User: The target is a cupredoxin domain-containing protein from a Myxococcales bacterium: MKHAYAAALGIAAFFSLNCGSGDDGTPAANPAPAASSSSGGAAAAAATVTASGASFSPAEVRIKAGETVRWTFTGGSHNVVSGTSCAPDGKFTSGATKSSGTFDKTFDAAGTYEYYCDPHCGMGMKGKVIVE
The starting design is a nanobody, numbered sequentially along its chain: EVQLVESGGGTVQPGGSLRLSCEVSGTGVSIIYMGWDRQAPGKQRELVATILSSGRIYYADSVKGRFAISRDKDKNTVYLEMNNLKPEDTAVYYCDVFYLSLVTREYEESWGQGTQVTVSS

Computed backbone of the complex, before any changes:
């Protein structure tokens, strides 16, 4: 069984939504039947990071204090451990590696939060969250 | 592409030991790490241990102190010594190789066909 990981594919492609349907009754087709809000009670994440292969994409995200980052695990087995230089600082961890699913973290304090994937940190699998 | 030849699985009693091996061969690749995954019935595949070409080793918390990974640099062979085995260690164990393909210029990850480890209580 084999998986190939394309280099550095960010989530750039989902931004093509400037053409609503030429609806006649409202300028925004449906600006927010917040029915898109998760019915599980969790607030929508302000940023989403994909853990796949040997990288987090995007590697850097900016959010405001009180907002949530969601990591999605898709290719390979990964975790999210706060720290620098492949050494934990104890601020957060997603725990055991995952090959699917998500990890959410809400950041209440402004600052820069570096993190890495424990098994893959020696390959440079690192990221950061900048909280303003 | 890489070729992976696994061996060493089997059935043991709790507290027993097994040694898995995987010989990795292939041309046109730069091996970045070798390691072992496992998948128990109804569970997702989990990374058990890796050894990077730099020598950095990772273990899942559930196996630390009981399992040991090593490699034979001359043969591109990776081993997993599994000691003090528990029923929870029952799974199919897969050799796991992460490499850069010099042909496609992509990072690739390959797994073997797996070898069954059964720890019967």
């Amino acid at each position: 069984m084999k998986h190939a990981y394309a280099a550095a594919l960010g989530i750039a492609a989902f931004f093509s939504l400037n053409c609503g349907s030429g609806d006649d009754g409202t300028p925004a087709a449906n600006p927010a039947p917040a029915a898109s809000s998760s019915s599980g009670g969790a607030a929508a994440a302000a940023a989403t990071v994909t853990a796949s292969g040997a990288s987090f994409s995007p590697a850097e995200v900016r959010i405001k204090a009180g907002e949530t980052v969601r990591w999605t695990f898709t290719g390979g087995s990964h975790n999210v451990v706060s720290g620098t230089s492949c050494a934990p600082d104890g601020k957060f961890t997603s725990g055991a590696t995952k090959s699917s699913g998500t990890f959410d973290k809400t950041f209440d304090a402004a600052g820069t939060y570096e993190y890495y994937c424990d098994p893959h940190c020696g390959m440079g699998m690192k990221g950061k969250v900048i909280v303003e | 592409e890489v070729q992976l030849v696994e061996s060493g699985g089997g059935t043991v009693q709790p507290g027993g030991s097994l040694r898995l091996s995987c010989e990795v061969s292939g041309t046109g690749v730069s091996i970045i790490y070798m390691g072992w995954d496992r998948q128990a019935p109804g569970k997702q595949r989990e990374l058990v241990a890796t050894i990077l070409s730099s020598g950095r080793i990772y273990y899942a918390d559930s196996v630390k102190g009981r399992f040991a990974i090593s490699r034979d640099k001359d043969k591109n062979t990776v081993y997993l010594e599994m000691n003090n085995l528990k029923p929870e260690d029952t799974a199919v164990y897969y050799c796991d190789v992460f490499y850069l393909s010099l042909v496609t210029r992509e990072y690739e990850e390959s797994w073997g066909q797996g070898t069954q480890v059964t720890v019967s209580s």
How does it sit?

Model: The binder's CDR1 and CDR2, with framework L47, cover the target's short helix, D118 to M123. Framework Q44 and R45 hydrogen-bond to the target's loop at S99 and S100, while CDR3 and W111 run along the target's first few residues. All structures and binding outcomes here are computed predictions, not measurements.

User: The binder's E109, in CDR3, rests against target Y5 and hydrogen-bonds to it and to H3's backbone. I'm worried E to D at position 109 might wreck binding. Should I be?

Model: Yes, binding is predicted to worsen. D109 keeps both bonds but stops packing on Y5, probably because it is one carbon shorter. Elsewhere, binder Y33 switches its hydrogen bond from target H120 to G53, and binder Q44 loses one to S99.

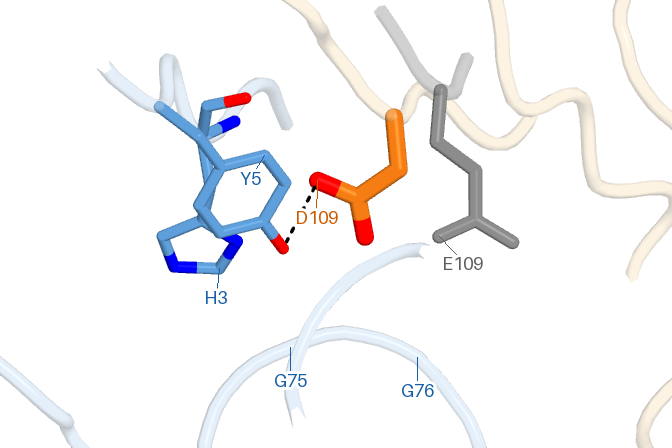
E to D at position 109 near target H3 and Y5, with the old side chain gray, the new one orange and the target blue. Throughout, dashed lines are the polar contacts of just the one model drawn; the discussion ignores those that don't recur across predictions.

User: In CDR2, Y58 lies against target D118 and P119. Does a candidate with Y to I at position 58, plus E to D at position 109, retain less affinity than the best design so far?

Model: Yes, far less is predicted, and no reliable pose emerges. D109 alone costs less, which suggests isoleucine is a poor substitute for the flat ring.

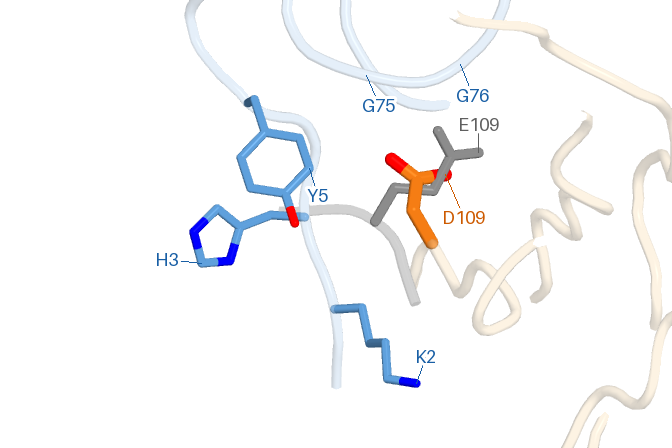
E to D at position 109, with target K2, H3 and Y5.

User: L52, also in CDR2, touches target G122. State whether L to S at position 52 is favourable or unfavourable for binding.

Model: Strongly unfavourable in the prediction, with no dependable placement of the binder. Glycine has no side chain, and serine may be too short to reach the surface it leaves exposed.

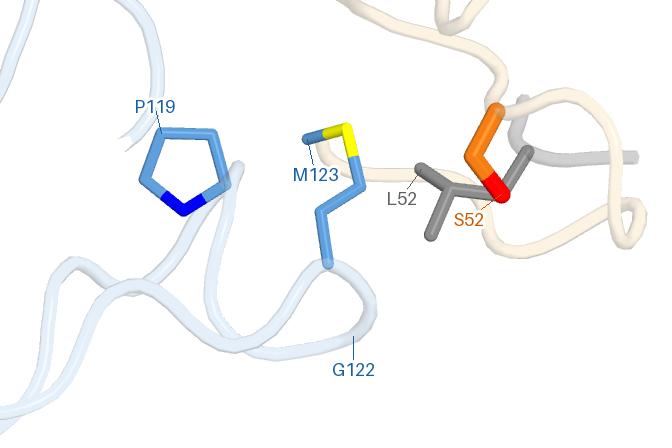
L to S at position 52, with target P119, G122 and M123.

User: With L to D at position 52 and Y to F at position 58, the residues on target G122 and D118/P119, would binding suffer?

Model: Yes, modelled binding would suffer. F58 keeps tyrosine's partners, while D52 moves to target M123. Binder R56 now touches G122, but F98 leaves M123 and Q44 loses two hydrogen bonds. Aspartate seems less disruptive than serine, so greasiness alone cannot explain position 52.

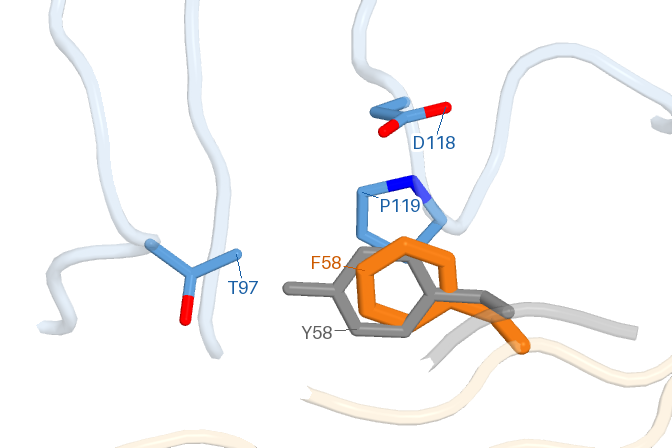
Y to F at position 58, with target T97, D118 and P119.

User: The binder's E108 touches target A4 and forms a salt bridge with K2. Should I worry about E to Q at position 108 with L to F at position 52, over G122?

Model: Yes, binding is predicted to worsen sharply, and the pose becomes uncertain. Glutamine lacks the charge for a salt bridge and phenylalanine may crowd the helix, but the two effects cannot be separated here.

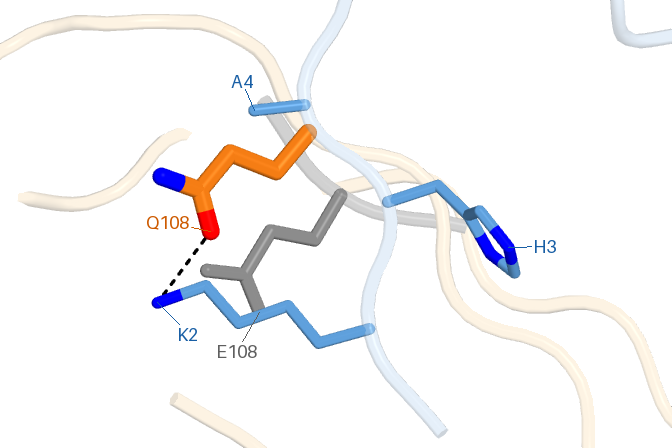
E to Q at position 108, with target K2, H3 and A4.

User: Does Y to F at position 58 alone, against target D118 and P119, leave less affinity?

Model: Yes, it is expected to retain less. The ring touches the same residues, so the contacts don't explain the drop. The hydroxyl may suit the polar surroundings of D118.

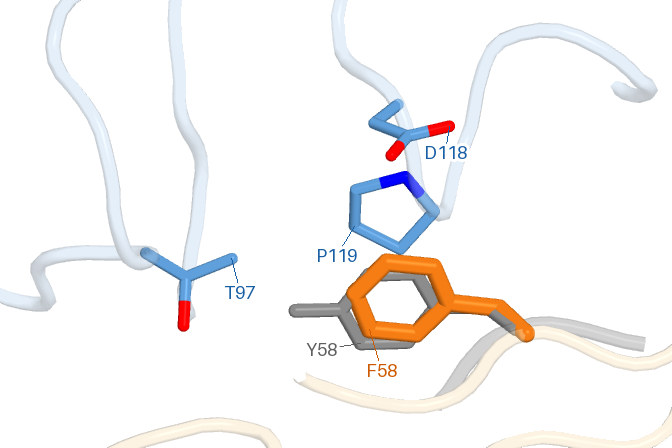
Y to F at position 58, with target T97, D118 and P119.

User: F98, in CDR3, touches target Y5, G53, A54 and M123. Is F to L at position 98 favourable or unfavourable?

Model: Very unfavourable, as computed. L98 reaches only M123. A broad ring appears necessary to span the gap between the target's helix and its G53/A54 loop.

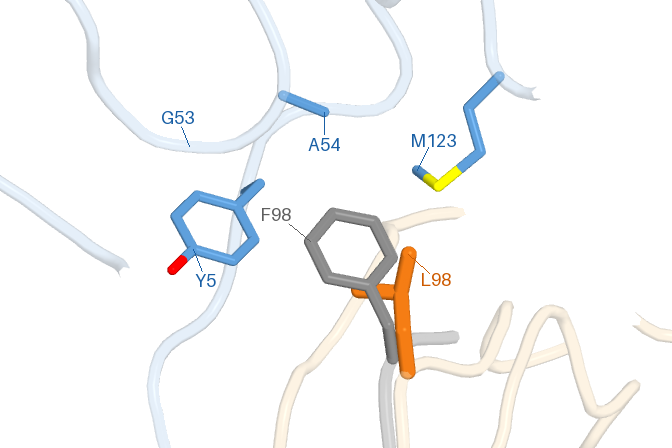
F to L at position 98, with target Y5, G53, A54 and M123.

User: Would binding suffer with L to R at position 52, over target G122, and Y to L at position 58, over D118 and P119?

Model: Yes, severely in the prediction, which finds no convincing pose. A long, charged side chain arrives at the helix just as a ring leaves it, and either could be responsible.

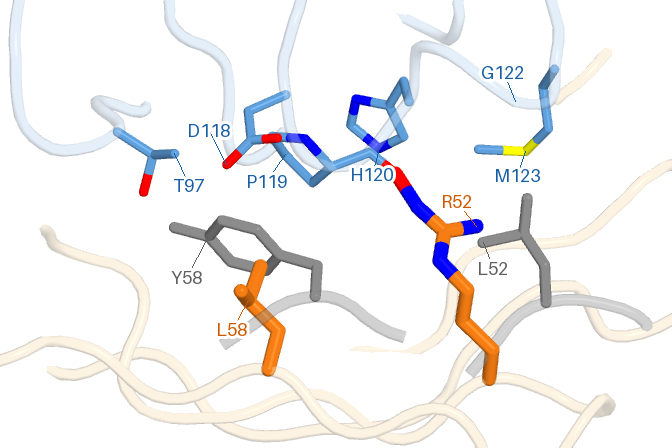
L to R at position 52 and Y to L at position 58, with target D118, P119, G122 and M123.

User: In CDR1, Y33 rests on target H120 and M123 and hydrogen-bonds to H120. CDR3's S110 only grazes target M1 and K2. I'm worried Y to F at position 33 with S to M at position 110 might wreck binding. Should I be?

Model: No, the pair is predicted to enhance it, and this becomes the best design so far. F33 keeps both packing partners without the hydrogen bond, and M110 stays marginal. The ring seems to matter more than its hydroxyl, though neither replacement can take sole credit.

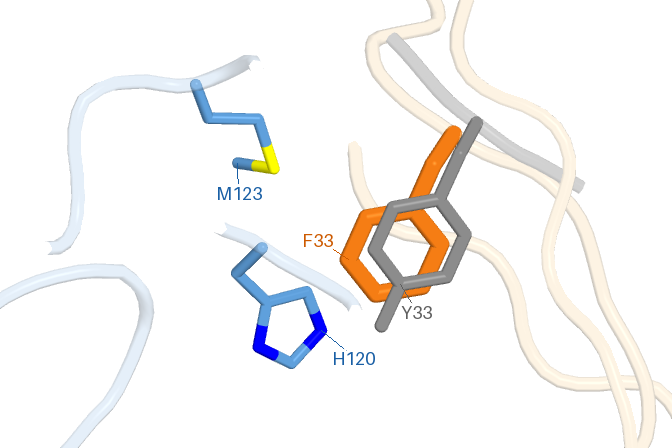
Y to F at position 33, with target H120 and M123.

User: Y107, in CDR3, touches target Y5 and A7 and pairs with Y5's backbone. Building on F33 and M110, does Y to N at position 107 with Y to V at position 58, on D118 and P119, retain less affinity?

Model: Yes, much less is expected, and the binder has no trustworthy pose. Losing two large rings probably removes too much contact surface, but their shares are unknown.

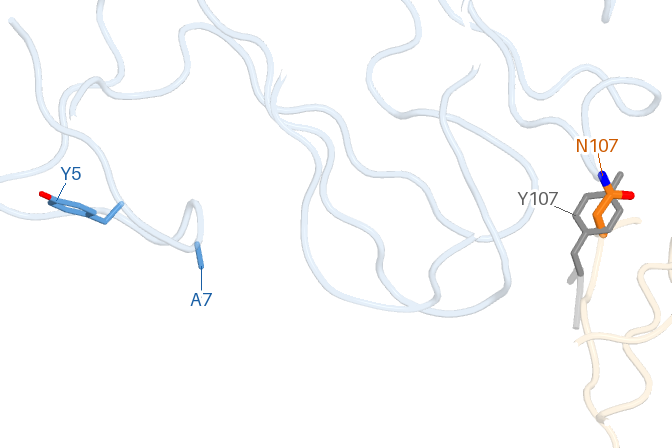
Y to N at position 107, with target Y5 and A7.

User: I32, in CDR1, leans on target M123. State whether I to P at position 32 is favourable or unfavourable.

Model: Favourable by prediction, so P32 joins F33 and M110 in the best design so far. Proline itself hardly reaches M123. The binder's R45 and L47 gain contacts with target S77, and R56 bonds to D118's backbone. Meanwhile, F98 and Y107 lose interactions with target Y5, and E108 loses its salt bridge. Proline restricts the backbone, so it may help indirectly by shaping CDR1.

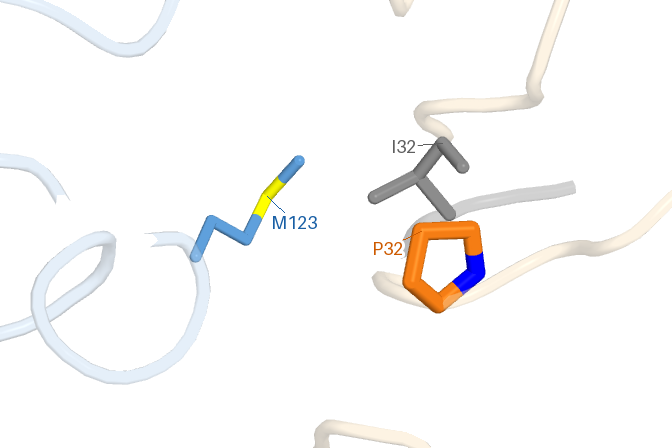
I to P at position 32, with target M123.

User: F33 lies on target H120 and M123. If F to I at position 33 were made, would binding suffer?

Model: Yes, predicted binding would suffer greatly. I33 touches the same pair, but binder R45 loses its bond to target S77. A branched side chain probably fits histidine and methionine less well than an aromatic face does.

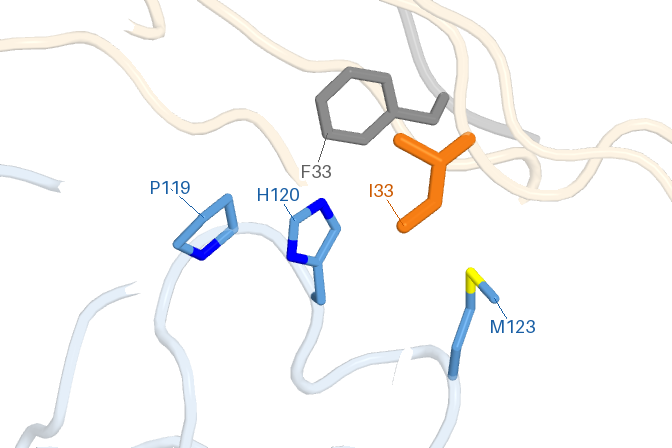
F to I at position 33, with target P119, H120 and M123.

User: Should I worry about L to F at position 52, on target G122, with Y to W at position 58, on D118 and P119?

Model: Yes, binding is predicted to fall steeply. F52 adds contacts with target H120 and M123, and W58 adds T97 and a hydrogen bond to D118. However, binder L47 loses its backbone bond to T97. The extra bulk may disturb the seating despite the added contacts.

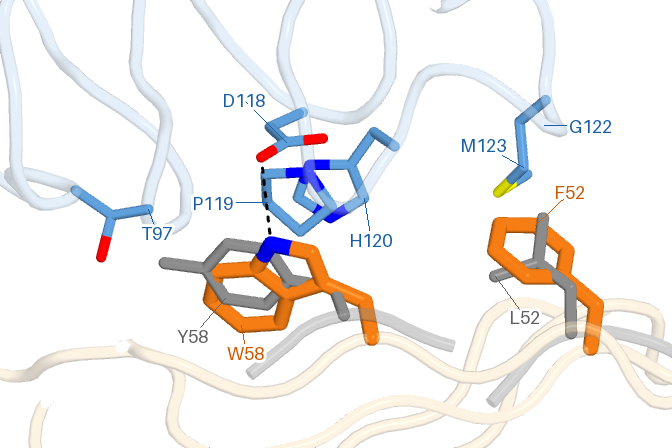
L to F at position 52 and Y to W at position 58, with target T97, D118, G122 and M123.

User: Does F to Y at position 33, on target H120 and M123, with Y to M at position 58, on D118 and P119, leave less affinity?

Model: Yes, far less in the model. Both keep their partners and Y33 adds P119, but the pose shifts, and binder R45, L47 and L52 lose interactions with S77, T97 and G122 respectively. The starting design accommodates Y33, so methionine is the likelier cause, though it isn't isolated.

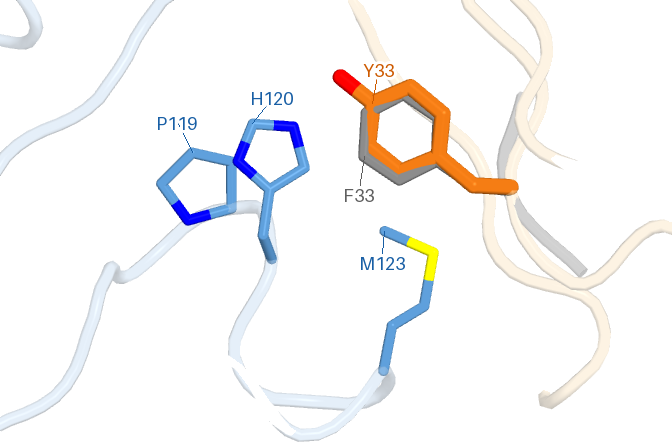
F to Y at position 33, with target P119, H120 and M123.

User: Is L to I at position 52, against target G122, with Y to W at position 58, against D118 and P119, favourable or unfavourable?

Model: Unfavourable, the prediction says. I52 keeps G122, and W58 again reaches T97 and bonds to D118, so these contacts don't explain the loss. It is milder than with F52 beside the same tryptophan, suggesting that position 52 accepts isoleucine more readily than a ring.

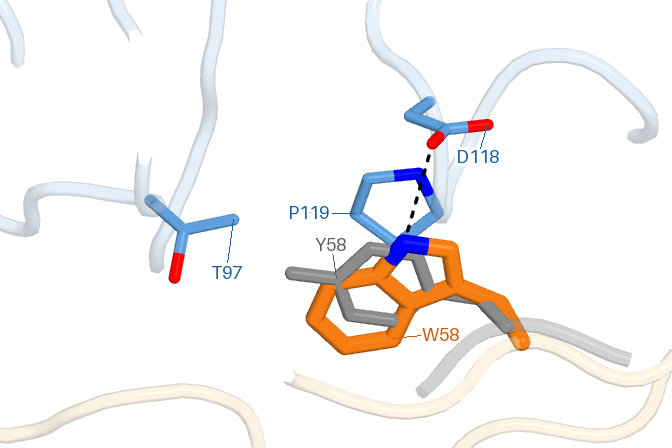
Y to W at position 58, with target T97, D118 and P119.

User: Which design is best overall?

Model: The one carrying P32, F33 and M110, which has a confidently modelled interface and is predicted to bind far better than the start: EVQLVESGGGTVQPGGSLRLSCEVSGTGVSIPFMGWDRQAPGKQRELVATILSSGRIYYADSVKGRFAISRDKDKNTVYLEMNNLKPEDTAVYYCDVFYLSLVTREYEEMWGQGTQVTVSS

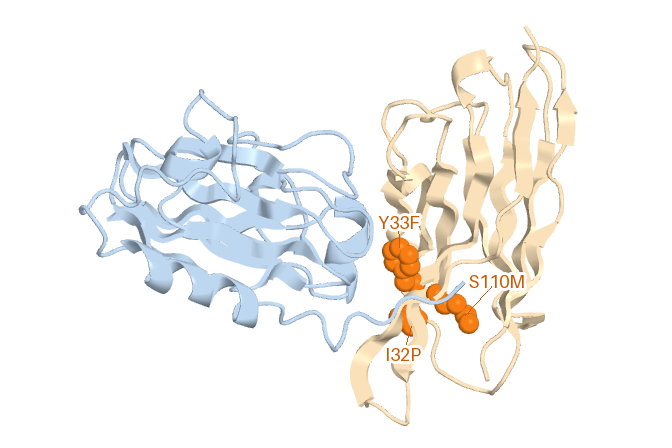
The whole final complex, with the target pale blue, the binder pale orange and side chains that differ from the start as orange spheres.

User: What does this target want from a binder?

Model: The predictions favor close coverage of its D118 to M123 helix. On the binder, that means an aromatic ring at 33 against H120 and M123, leucine at 52 over G122, tyrosine at 58 on D118 and P119, and phenylalanine at 98 bridging to G53 and A54. Y107 adds packing on M123, and R56 supplies a salt bridge to D118.

They also favor proline at 32 and a pose in which framework Q44, R45 and L47 hydrogen-bond to the target's loops at S77 and T97 to S100. Contacts with the target's first few residues seem dispensable in that pose.

They disfavor trading the rings at 33, 58 or 98 for aliphatic side chains, and placing serine or a bulky residue at 52, although the evidence against aliphatic 58 and bulky 52 comes only from paired replacements.